Student: The target is an RNase H type-1 domain-containing protein from Lactobacillaceae.

Target sequence: MYTLYTDAATQPQTGLSAGGILIIHDHQQTQVKTTLQATTNHQAEFETARIGFERLLAVVTDPAQATVLFYTDSQLVSDSLAKHYAKHYQSLVDALLQAQAPFQLVLTQWVPEKQNQGAHTLANQALHSAEGFK

Starting minibinder: MEEIETPIFEFGGVTFQFRATESQARDLRIAVRAFEDDDDDDDDDGDGGGDDDRRDRILRKLEKLARLFAPTNPSLARQLDSVISYLKSQQ

This is the structural model for those sequences.
Amino acid sequence: MYTLYTDAATQPQTGLSAGGILIIHDHQQTQVKTTLQATTNHQAEFETARIGFERLLAVVTDPAQATVLFYTDSQLVSDSLAKHYAKHYQSLVDALLQAQAPFQLVLTQWVPEKQNQGAHTLANQALHSAEGFK
Amino acid sequence: MEEIETPIFEFGGVTFQFRATESQARDLRIAVRAFEDDDDDDDDDGDGGGDDDRRDRILRKLEKLARLFAPTNPSLARQLDSVISYLKSQQ
């Protein structure tokens, strides 16, 4: 069983976005920081979630017999997955659903930001690094 | 190619996406519809109860699904058992 937390950070003035991904398995953590192509916070949340599932897929031996517990503090991501629908983000929802499809079972639960601090910190660190700080 | 579907259901604020064959997806839909009948019989007063009550309702549904699939999809039954164990461990 794998636990996945994702969060994104966007600089509103430049549209620079970065993502934080936390994977937990067997009491071990994998921390991923990534830059994103998204230029808005909503796009970044979808993109980071997709990358999270893709990174998890790369390390799981048999995803067709694996369960993923996915946590997000984005209500848009959570609602869109439940409905298979997002009016203005349908291509991003479809890409995320496709990234989830190899796994036998995926649970998605919305959590408040206070319960997503690990991914939040990683996203901010990734954004700071992408802005050229040393 | 394999006839694989990804049916999605929501129980107690949690979204479940399964990877299932066409026949398994049909069995899931039948079972989920039966859950709706059971929830109506539980005197839904709409107060929602606490997080423990919601978790207990999810656990009951997952246990029924695990028993349903144990003979025909042992892999899915094992994954459901793993989720049940996880949810029980969270208090």
């Amino acid at each position: 069983m794998y636990t996945l937390y994702t969060d994104a950070a966007t600089q509103p003035q430049t549209g620079l976005s970065a993502g934080g991904i936390l994977i937990i398995h067997d009491h071990q953590q994998t921390q991923v920081k990534t830059t994103l192509q998204a230029t808005t916070n909503h796009q970044a949340e979808f993109e980071t979630a997709r990358i999270g599932f893709e990174r998890l897929l790369a390390v799981v031996t048999d995803p067709a017999q694996a369960t993923v517990l996915f946590y997000t503090d984005s209500q848009l991501v959570s609602d869109s997955l439940a409905k298979h629908y997002a009016k203005h983000y349908q291509s991003l929802v479809d890409a995320l659903l496709q990234a989830q499809a190899p796994f036998q079972l995926v649970l998605t639960q919305w959590v408040p930001e206070k319960q997503n601090q690990g991914a939040h910190t990683l996203a901010n660190q990734a954004l700071h690094s992408a802005e050229g700080f040393k | 190619m394999e006839e694989i579907e990804t049916p999605i259901f929501e129980f107690g604020g949690v979204t479940f996406q399964f990877r299932a064959t066409e026949s398994q997806a049909r069995d899931l839909r039948i079972a989920v519809r039966a859950f709706e009948d059971d929830d109506d019989d539980d005197d839904d007063d709409g107060d929602g109860g606490g997080d423990d009550d919601r978790r207990d309702r999810i656990l009951r549904k997952l246990e029924k699904l695990a028993r349903l699939f144990a003979p025909t999809n042992p892999s899915l039954a094992r994954q459901l058992d793993s989720v049940i164990s996880y949810l029980k461990s969270q208090q």

Tutor: Every structure and outcome here is predicted, and none rests on a binding measurement.

Student: What happens when the binder gets T to V at position 15, G to M at 49, I to M at 58 and N to F at 73?

Tutor: T15, in the binder's second strand, packs against target A82 and makes a backbone hydrogen bond with target T108. Loop residue N73 grazes target Q104, while G49 and I58 have no lasting contact. The variant is computed to be favorable and becomes the current lead, with all four edits. V15 keeps its predecessor's contacts and adds target L81. Replacing a hydroxyl with a methyl plausibly suits that nonpolar patch, though the edits share the credit.

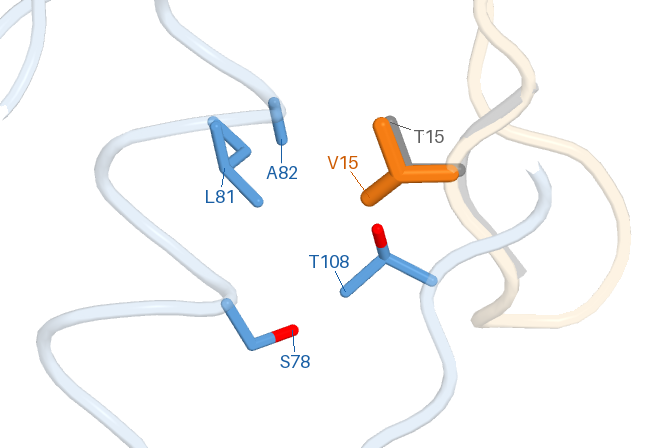
T to V at position 15 near target L81, A82 and T108, with the old side chain gray, the new one orange and target residues blue. Only one of the repeated predictions is pictured each time, with dashes for its possible hydrogen bonds; a bond that most other predictions lack is treated as absent in the text.

Student: What about T to Q at position 6, Q to T at 17 and A to G at 20?

Tutor: T6, in a loop, rests on target A101. Strand residue Q17 pairs its backbone with target V106, and A20 has no regular partner. The result is computed to be neutral, so the current lead stays. The longer Q6 reaches target L97, packing on it and hydrogen bonding to its backbone, and T17 preserves the pairing. The added contacts bring no clear benefit in this combination.

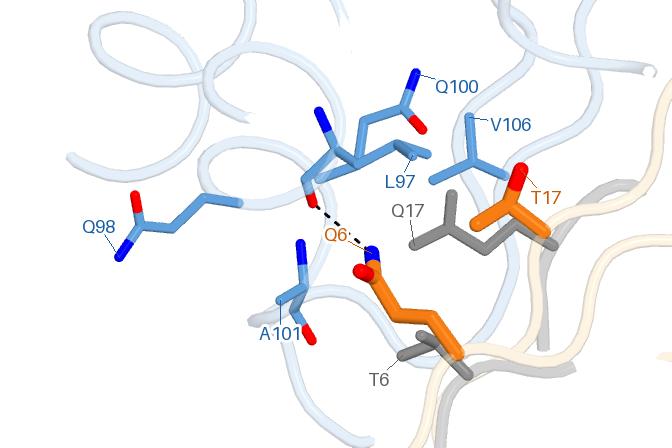
Q to T at position 17 and T to Q at 6, beside target L97, A101 and V106.

Student: And Q to V at position 17, R to K at 78, V to A at 83 and Y to R at 86?

Tutor: Q17 pairs with target V106. In the binder's third helix, R78 brushes target Q65, V83 covers L107, and Y86 lies against M1 and L69 while hydrogen bonding to Y71. This is computed to be strongly unfavorable, and no reliable complex emerges. Shrinking V83 and replacing an aromatic ring with a charge may strip away hydrophobic packing.

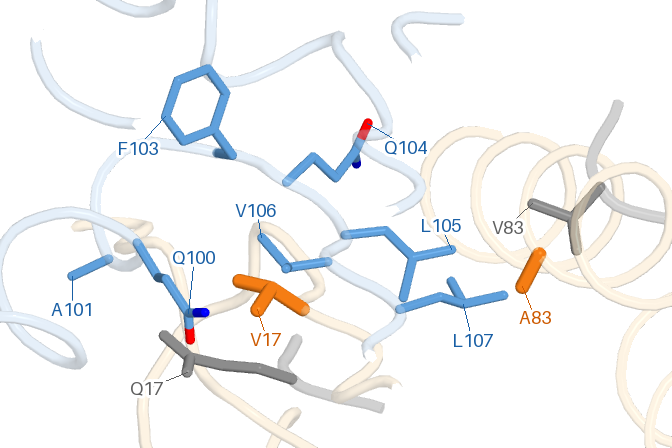
Q to V at position 17 and V to A at 83, overlaid on the earlier pose near target L105, V106 and L107.

Student: Suppose we take V to S at position 15, Q to L at 17, R to V at 19 and S to V at 82?

Tutor: V15 sits on target L81 and A82, Q17 pairs with V106, and R19 lies along P102, F103 and Q104, pairing with the last. S82 skims target M1. The variant is computed to be very unfavorable, with its placement uncertain. Shorter side chains at 15 and 19 could leave the strand poorly anchored.

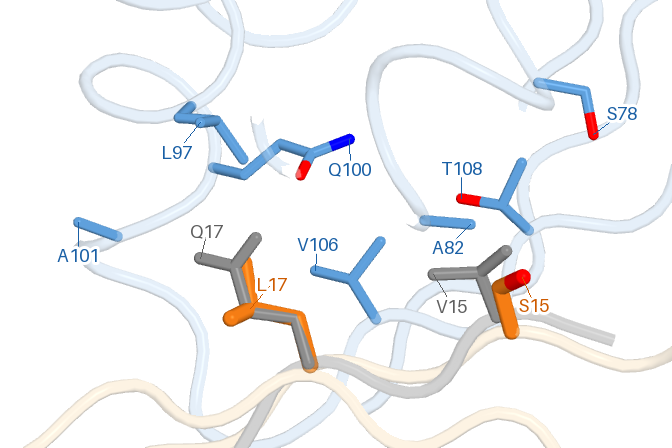
V to S at position 15 and Q to L at 17, with target A82, V106 and T108.

Student: How about T to Q at position 6, G to S at 50 and D to A at 51?

Tutor: T6 touches target A101, and the other two have no persistent contact. These edits are computed to be unfavorable. Q6 stays on A101 without reaching L97, and A51 meets target Q115. Hydrogen bonds from binder S75 to target Q104 and from binder Q79 to the target Q65 backbone disappear, which may outweigh the peripheral gains.

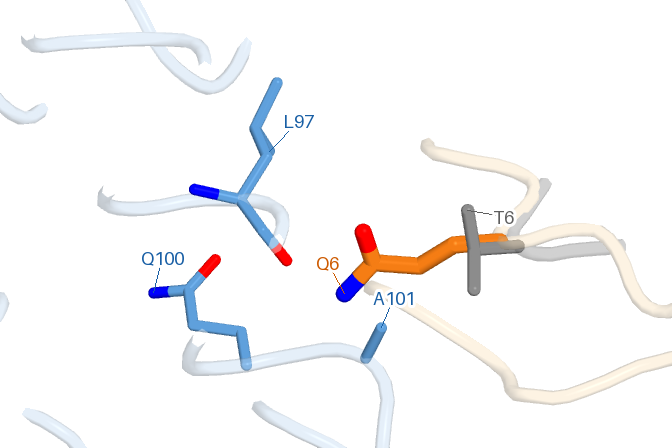
T to Q at position 6, near target L97 and A101.

Student: What comes of F to M at position 16, L to Y at 76, Q to N at 79 and L to Y at 80?

Tutor: Strand residue F16 packs against target L107, and helix residues L76 and L80 graze L105. Q79 hydrogen bonds to the backbones of target Q65 and T67 and to the T67 side chain. The effect is computed to be highly unfavorable. M16 still meets L107, but N79 loses the backbone bonds, probably because it is too short. The tyrosines may also crowd the helix.

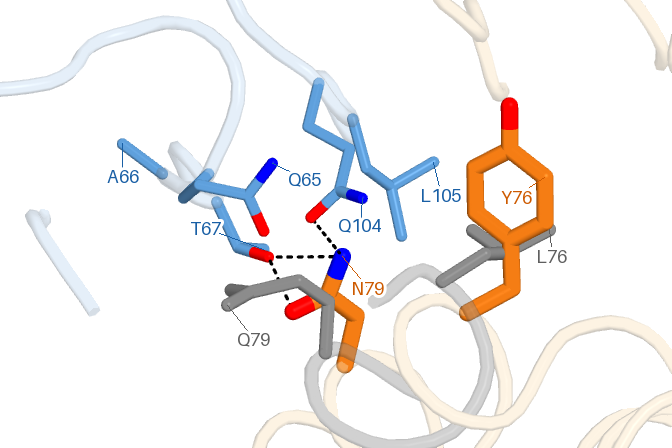
Q to N at position 79 and L to Y at 76, facing target Q65, T67 and Q104.

Student: And Q to M at position 17, S to E at 75 and L to V at 76?

Tutor: Q17 pairs with target V106, S75 hydrogen bonds to Q104, and L76 lightly touches Q104 and L105. Together the edits are computed to be strongly unfavorable. M17 gains packing on target L97, Q100 and A101, but E75 loses the hydrogen bond and binder Q79 releases the target T67 backbone. The larger, charged glutamate may unseat the helix.

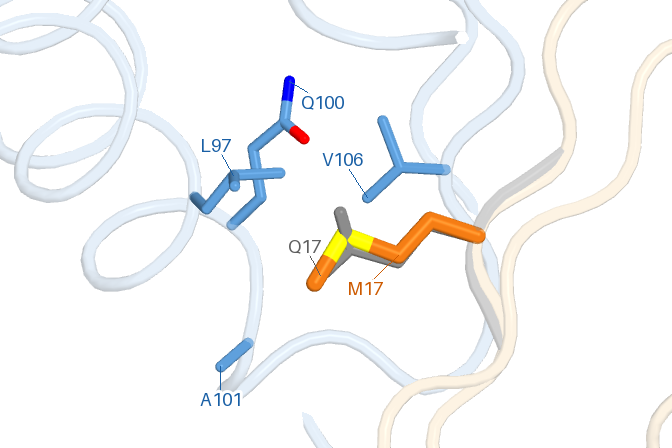
Q to M at position 17, beside target L97, Q100 and A101.

Student: What of I to R at position 8, S to D at 75 and Q to I at 79?

Tutor: I8, in the first strand, leans on target H84. S75 bonds to target Q104, and Q79 to Q65 and T67. This variant is computed to be very unfavorable. R8 finds hydrogen bonds to target H84 and the L81 backbone, but D75 loses contact and I79 merely packs on Q104. Isoleucine's side chain cannot hydrogen bond, a likely cost against this polar patch.

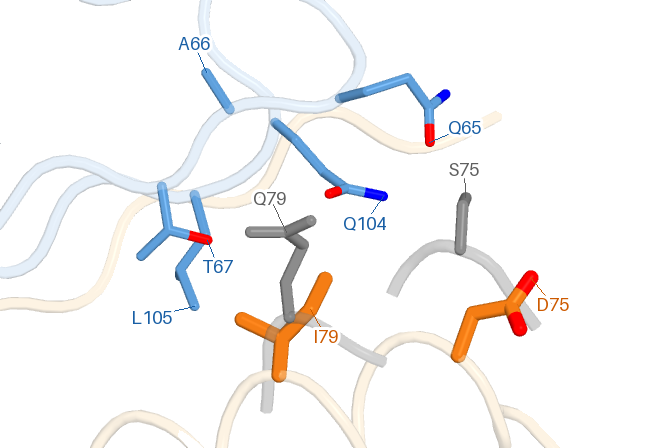
Q to I at position 79 and S to D at 75, near target Q65, T67 and Q104.

Student: How do F to L at position 16, S to Q at 75 and Y to Q at 86 fare?

Tutor: F16 covers target L107, S75 bonds to Q104, and Y86 contacts M1, L69 and Y71. The outcome is computed to be heavily unfavorable. L16 retains L107, Q75 switches to target Q65, and Q86 keeps only M1. Losing both rings probably thins the packing on the target's sheet.

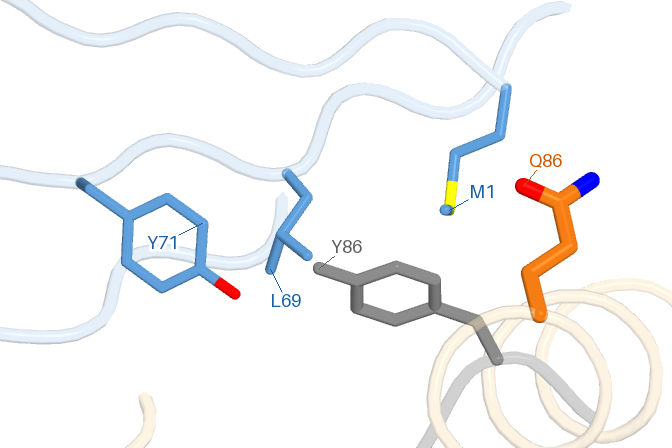
Y to Q at position 86, with target M1, L69 and Y71.

Student: What about G to T at position 13, F to L at 73 and S to I at 82?

Tutor: All three make only glancing contact, with target T108, Q104 and M1 respectively. The set is computed to be strongly unfavorable. T13 hydrogen bonds to target Q109 and I82 packs on M1, yet binder V14 leaves Q109 and binder S75 loses its bond to Q104. The loop before the second strand may need glycine's flexibility.

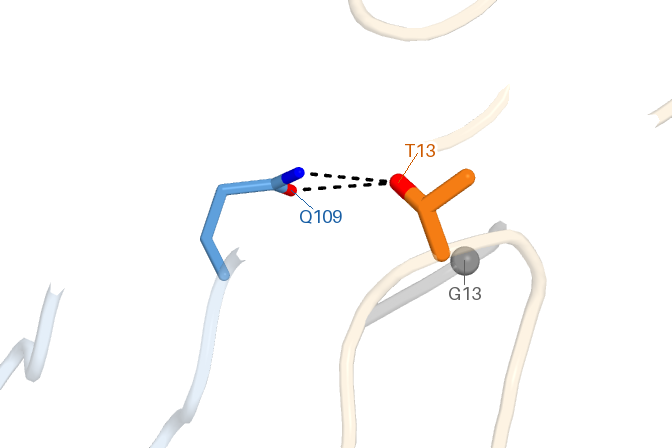
G to T at position 13, next to target Q109.

Student: And Q to T at position 17, S to A at 75, Q to R at 79 and V to A at 83?

Tutor: Q17 pairs with target V106, S75 bonds to Q104, Q79 bonds to Q65 and T67, and V83 rests on L107. This combination is computed to be unfavorable. T17 and A83 keep their partners, but A75 has no hydroxyl to offer, and R79 holds the Q65 backbone while dropping T67. The sparser polar network is a plausible cause.

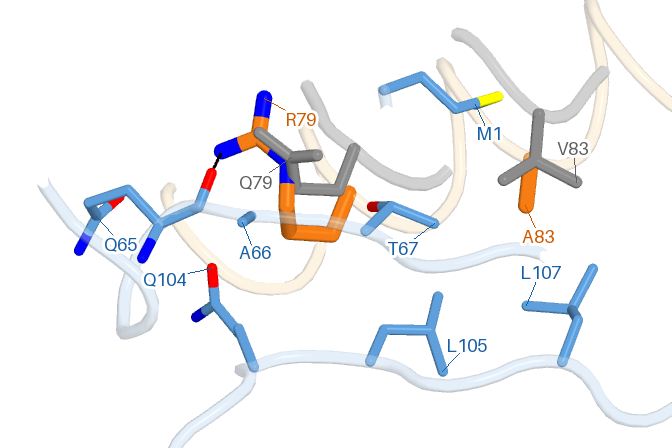
Q to R at position 79 and V to A at 83, facing target Q65, T67 and L107.

Student: What happens with T to Q at position 6, Q to T at 17 and D to G at 43?

Tutor: T6 touches target A101, Q17 pairs with V106, and loop residue D43 has no stable contact. The variant is computed to be favorable, and all three edits carry into the current lead. Q6 packs on target L97 and bonds to its backbone, while T17, a good strand former, keeps the pairing. Binder I8 moves from target H84 to L97, and binder R78 bonds to target Q65. The neutral variant shared the edits at 6 and 17, so having glycine at 43 instead of 20 seems to matter. Neither glycine contacts the target, leaving the reason unclear.

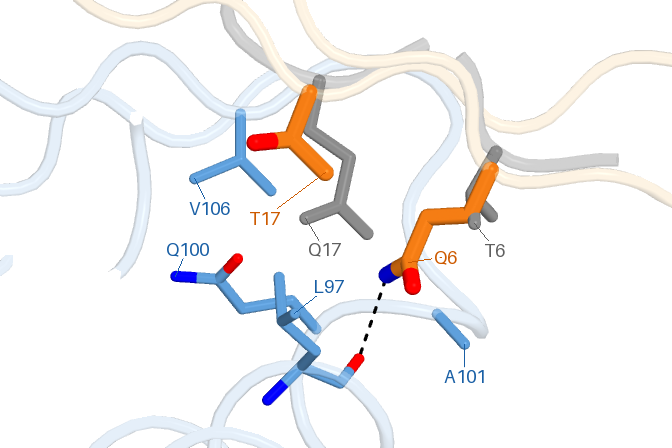
Q to T at position 17 and T to Q at 6, with target L97, Q100, A101 and V106.

Student: From there, what about G to S at position 50, V to A at 83 and Y to F at 86?

Tutor: G50 has no regular partner, V83 packs on target L107, and Y86 now contacts just M1 and L69. These edits are computed to be unfavorable. F86 keeps that packing, whereas A83 only grazes M1 and L107. The smaller side chain may cover the hydrophobic surface less well.

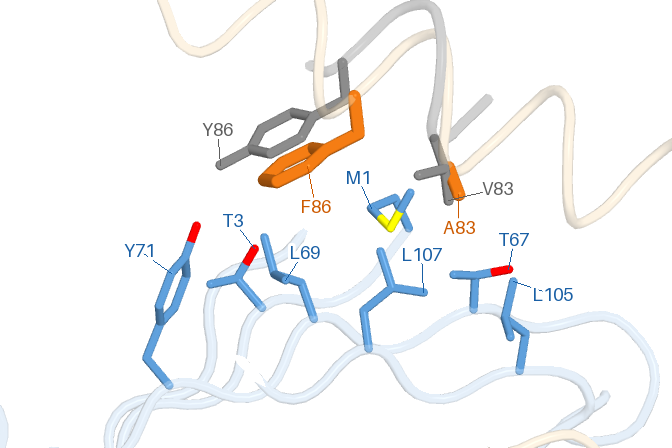
Y to F at position 86 and V to A at 83, over target M1, L69 and L107.

Student: And F to Y at position 35, F to V at 69 and Q to R at 79?

Tutor: F35 and F69, in the binder's first and second helices, make no lasting target contact. Q79 bonds to target Q65 and T67. The result is computed to be very unfavorable. R79 bonds to Q65, T67 and Q104 but misses the T67 backbone, and binder S75 and R78 lose their hydrogen bonds. Arginine may disrupt its neighbors, and the phenylalanine edits could disturb the fold.

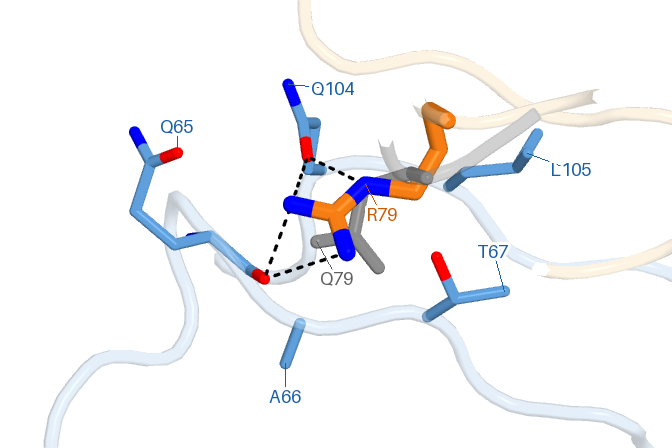
Q to R at position 79, among target Q65, T67 and Q104.

Student: What of F to V at position 16, Q to R at 79 and S to E at 82?

Tutor: F16 lies on target L107, Q79 bridges Q65 and T67, and S82 skims M1. This is computed to be strongly unfavorable. V16 still touches L107, E82 has no steady partner, and R79 bonds to Q65 and Q104 while abandoning T67. Every replacement of Q79 loses the T67 backbone bond, suggesting glutamine has the right reach.

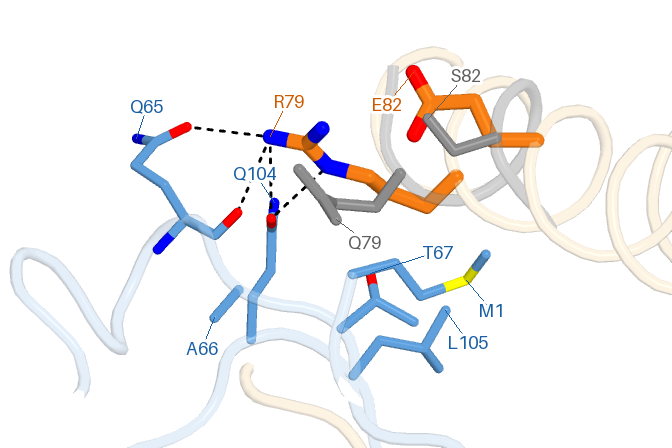
Q to R at position 79 and S to E at 82, near target M1, Q65, T67 and Q104.

Student: How about V to P at position 14, T to S at 17 and L to V at 76?

Tutor: V14 packs against target L107 and Q109, T17 pairs with V106, and L76 brushes Q104. The variant is computed to be highly unfavorable, and no dependable pose is found. Proline lacks a backbone NH and tends to distort strands, so it may spoil the pairing.

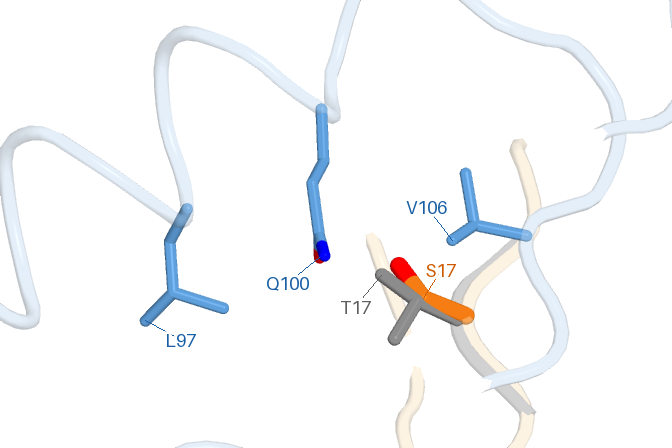
T to S at position 17, beside target L97, Q100 and V106.

Student: And E to L at position 10, T to F at 17 and F to R at 73?

Tutor: E10, in the first strand, grazes target A82, T17 pairs with V106, and F73 grazes Q104. The effect is computed to be very unfavorable. L10 and R73 lose contact. F17 packs on target L97, Q100 and A101, but binder Q6 loses L97, perhaps displaced by the ring.

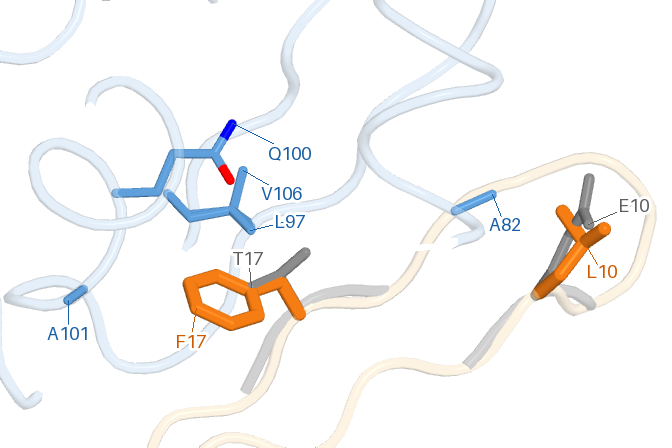
T to F at position 17 and E to L at 10, with target A82, L97, Q100 and A101.

Student: What about V to T at position 15, F to I at 16, L to Q at 76 and L to E at 80?

Tutor: V15 sits on target L81 and A82, F16 on L107, and the leucines lightly touch Q104 and L105 respectively. These edits are computed to be strongly unfavorable, leaving no trustworthy pose. The starting design docks with T15, so the others are likelier causes. Polar residues at 76 and 80 may undermine the helix's packing.

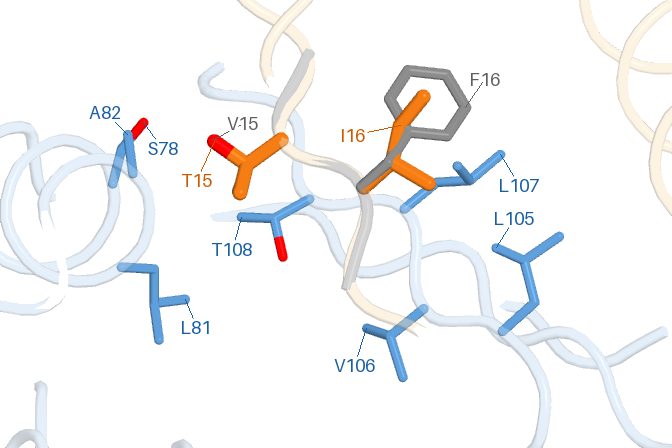
V to T at position 15 and F to I at 16, near target L81, A82 and L107.

Student: Which design comes out best overall?

Tutor: The current lead, with Q6, V15, T17, G43, M49, M58 and F73. It is computed to be favorable relative to the start, with a confidently predicted interface.

Final sequence: MEEIEQPIFEFGGVVFTFRATESQARDLRIAVRAFEDDDDDDGDDGDGMGDDDRRDRMLRKLEKLARLFAPTFPSLARQLDSVISYLKSQQ

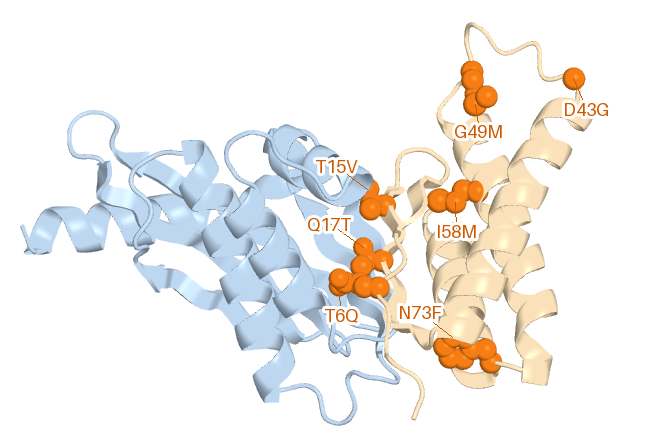
The final complex, with the target pale blue, the binder pale orange and side chains differing from the start as orange spheres.

Student: So what does this target want from a binder?

Tutor: The predictions favor a strand that extends the target's sheet, with binder positions 15, 17 and 19 pairing to target T108, V106 and Q104. They favor hydrophobic V14, F16, F18 and V83 over target L105 and L107, V15 against L81 and A82, and aromatic Y86 on M1 and L69. At the edge, compact T17 accompanies Q6 and I8 on target L97, and long R19 follows P102 to Q104. The target's polar patch at Q65, T67 and Q104 suits hydrogen bonding from small S75, R78 and especially Q79.

The predictions disfavor variants that replace S75, Q79 or F16, shrink V83, put proline in the pairing strand or add bulky hydrophobic groups at 17. Since edits always come in groups, these preferences are inferred, and extra contacts alone are a poor guide to the computed outcome.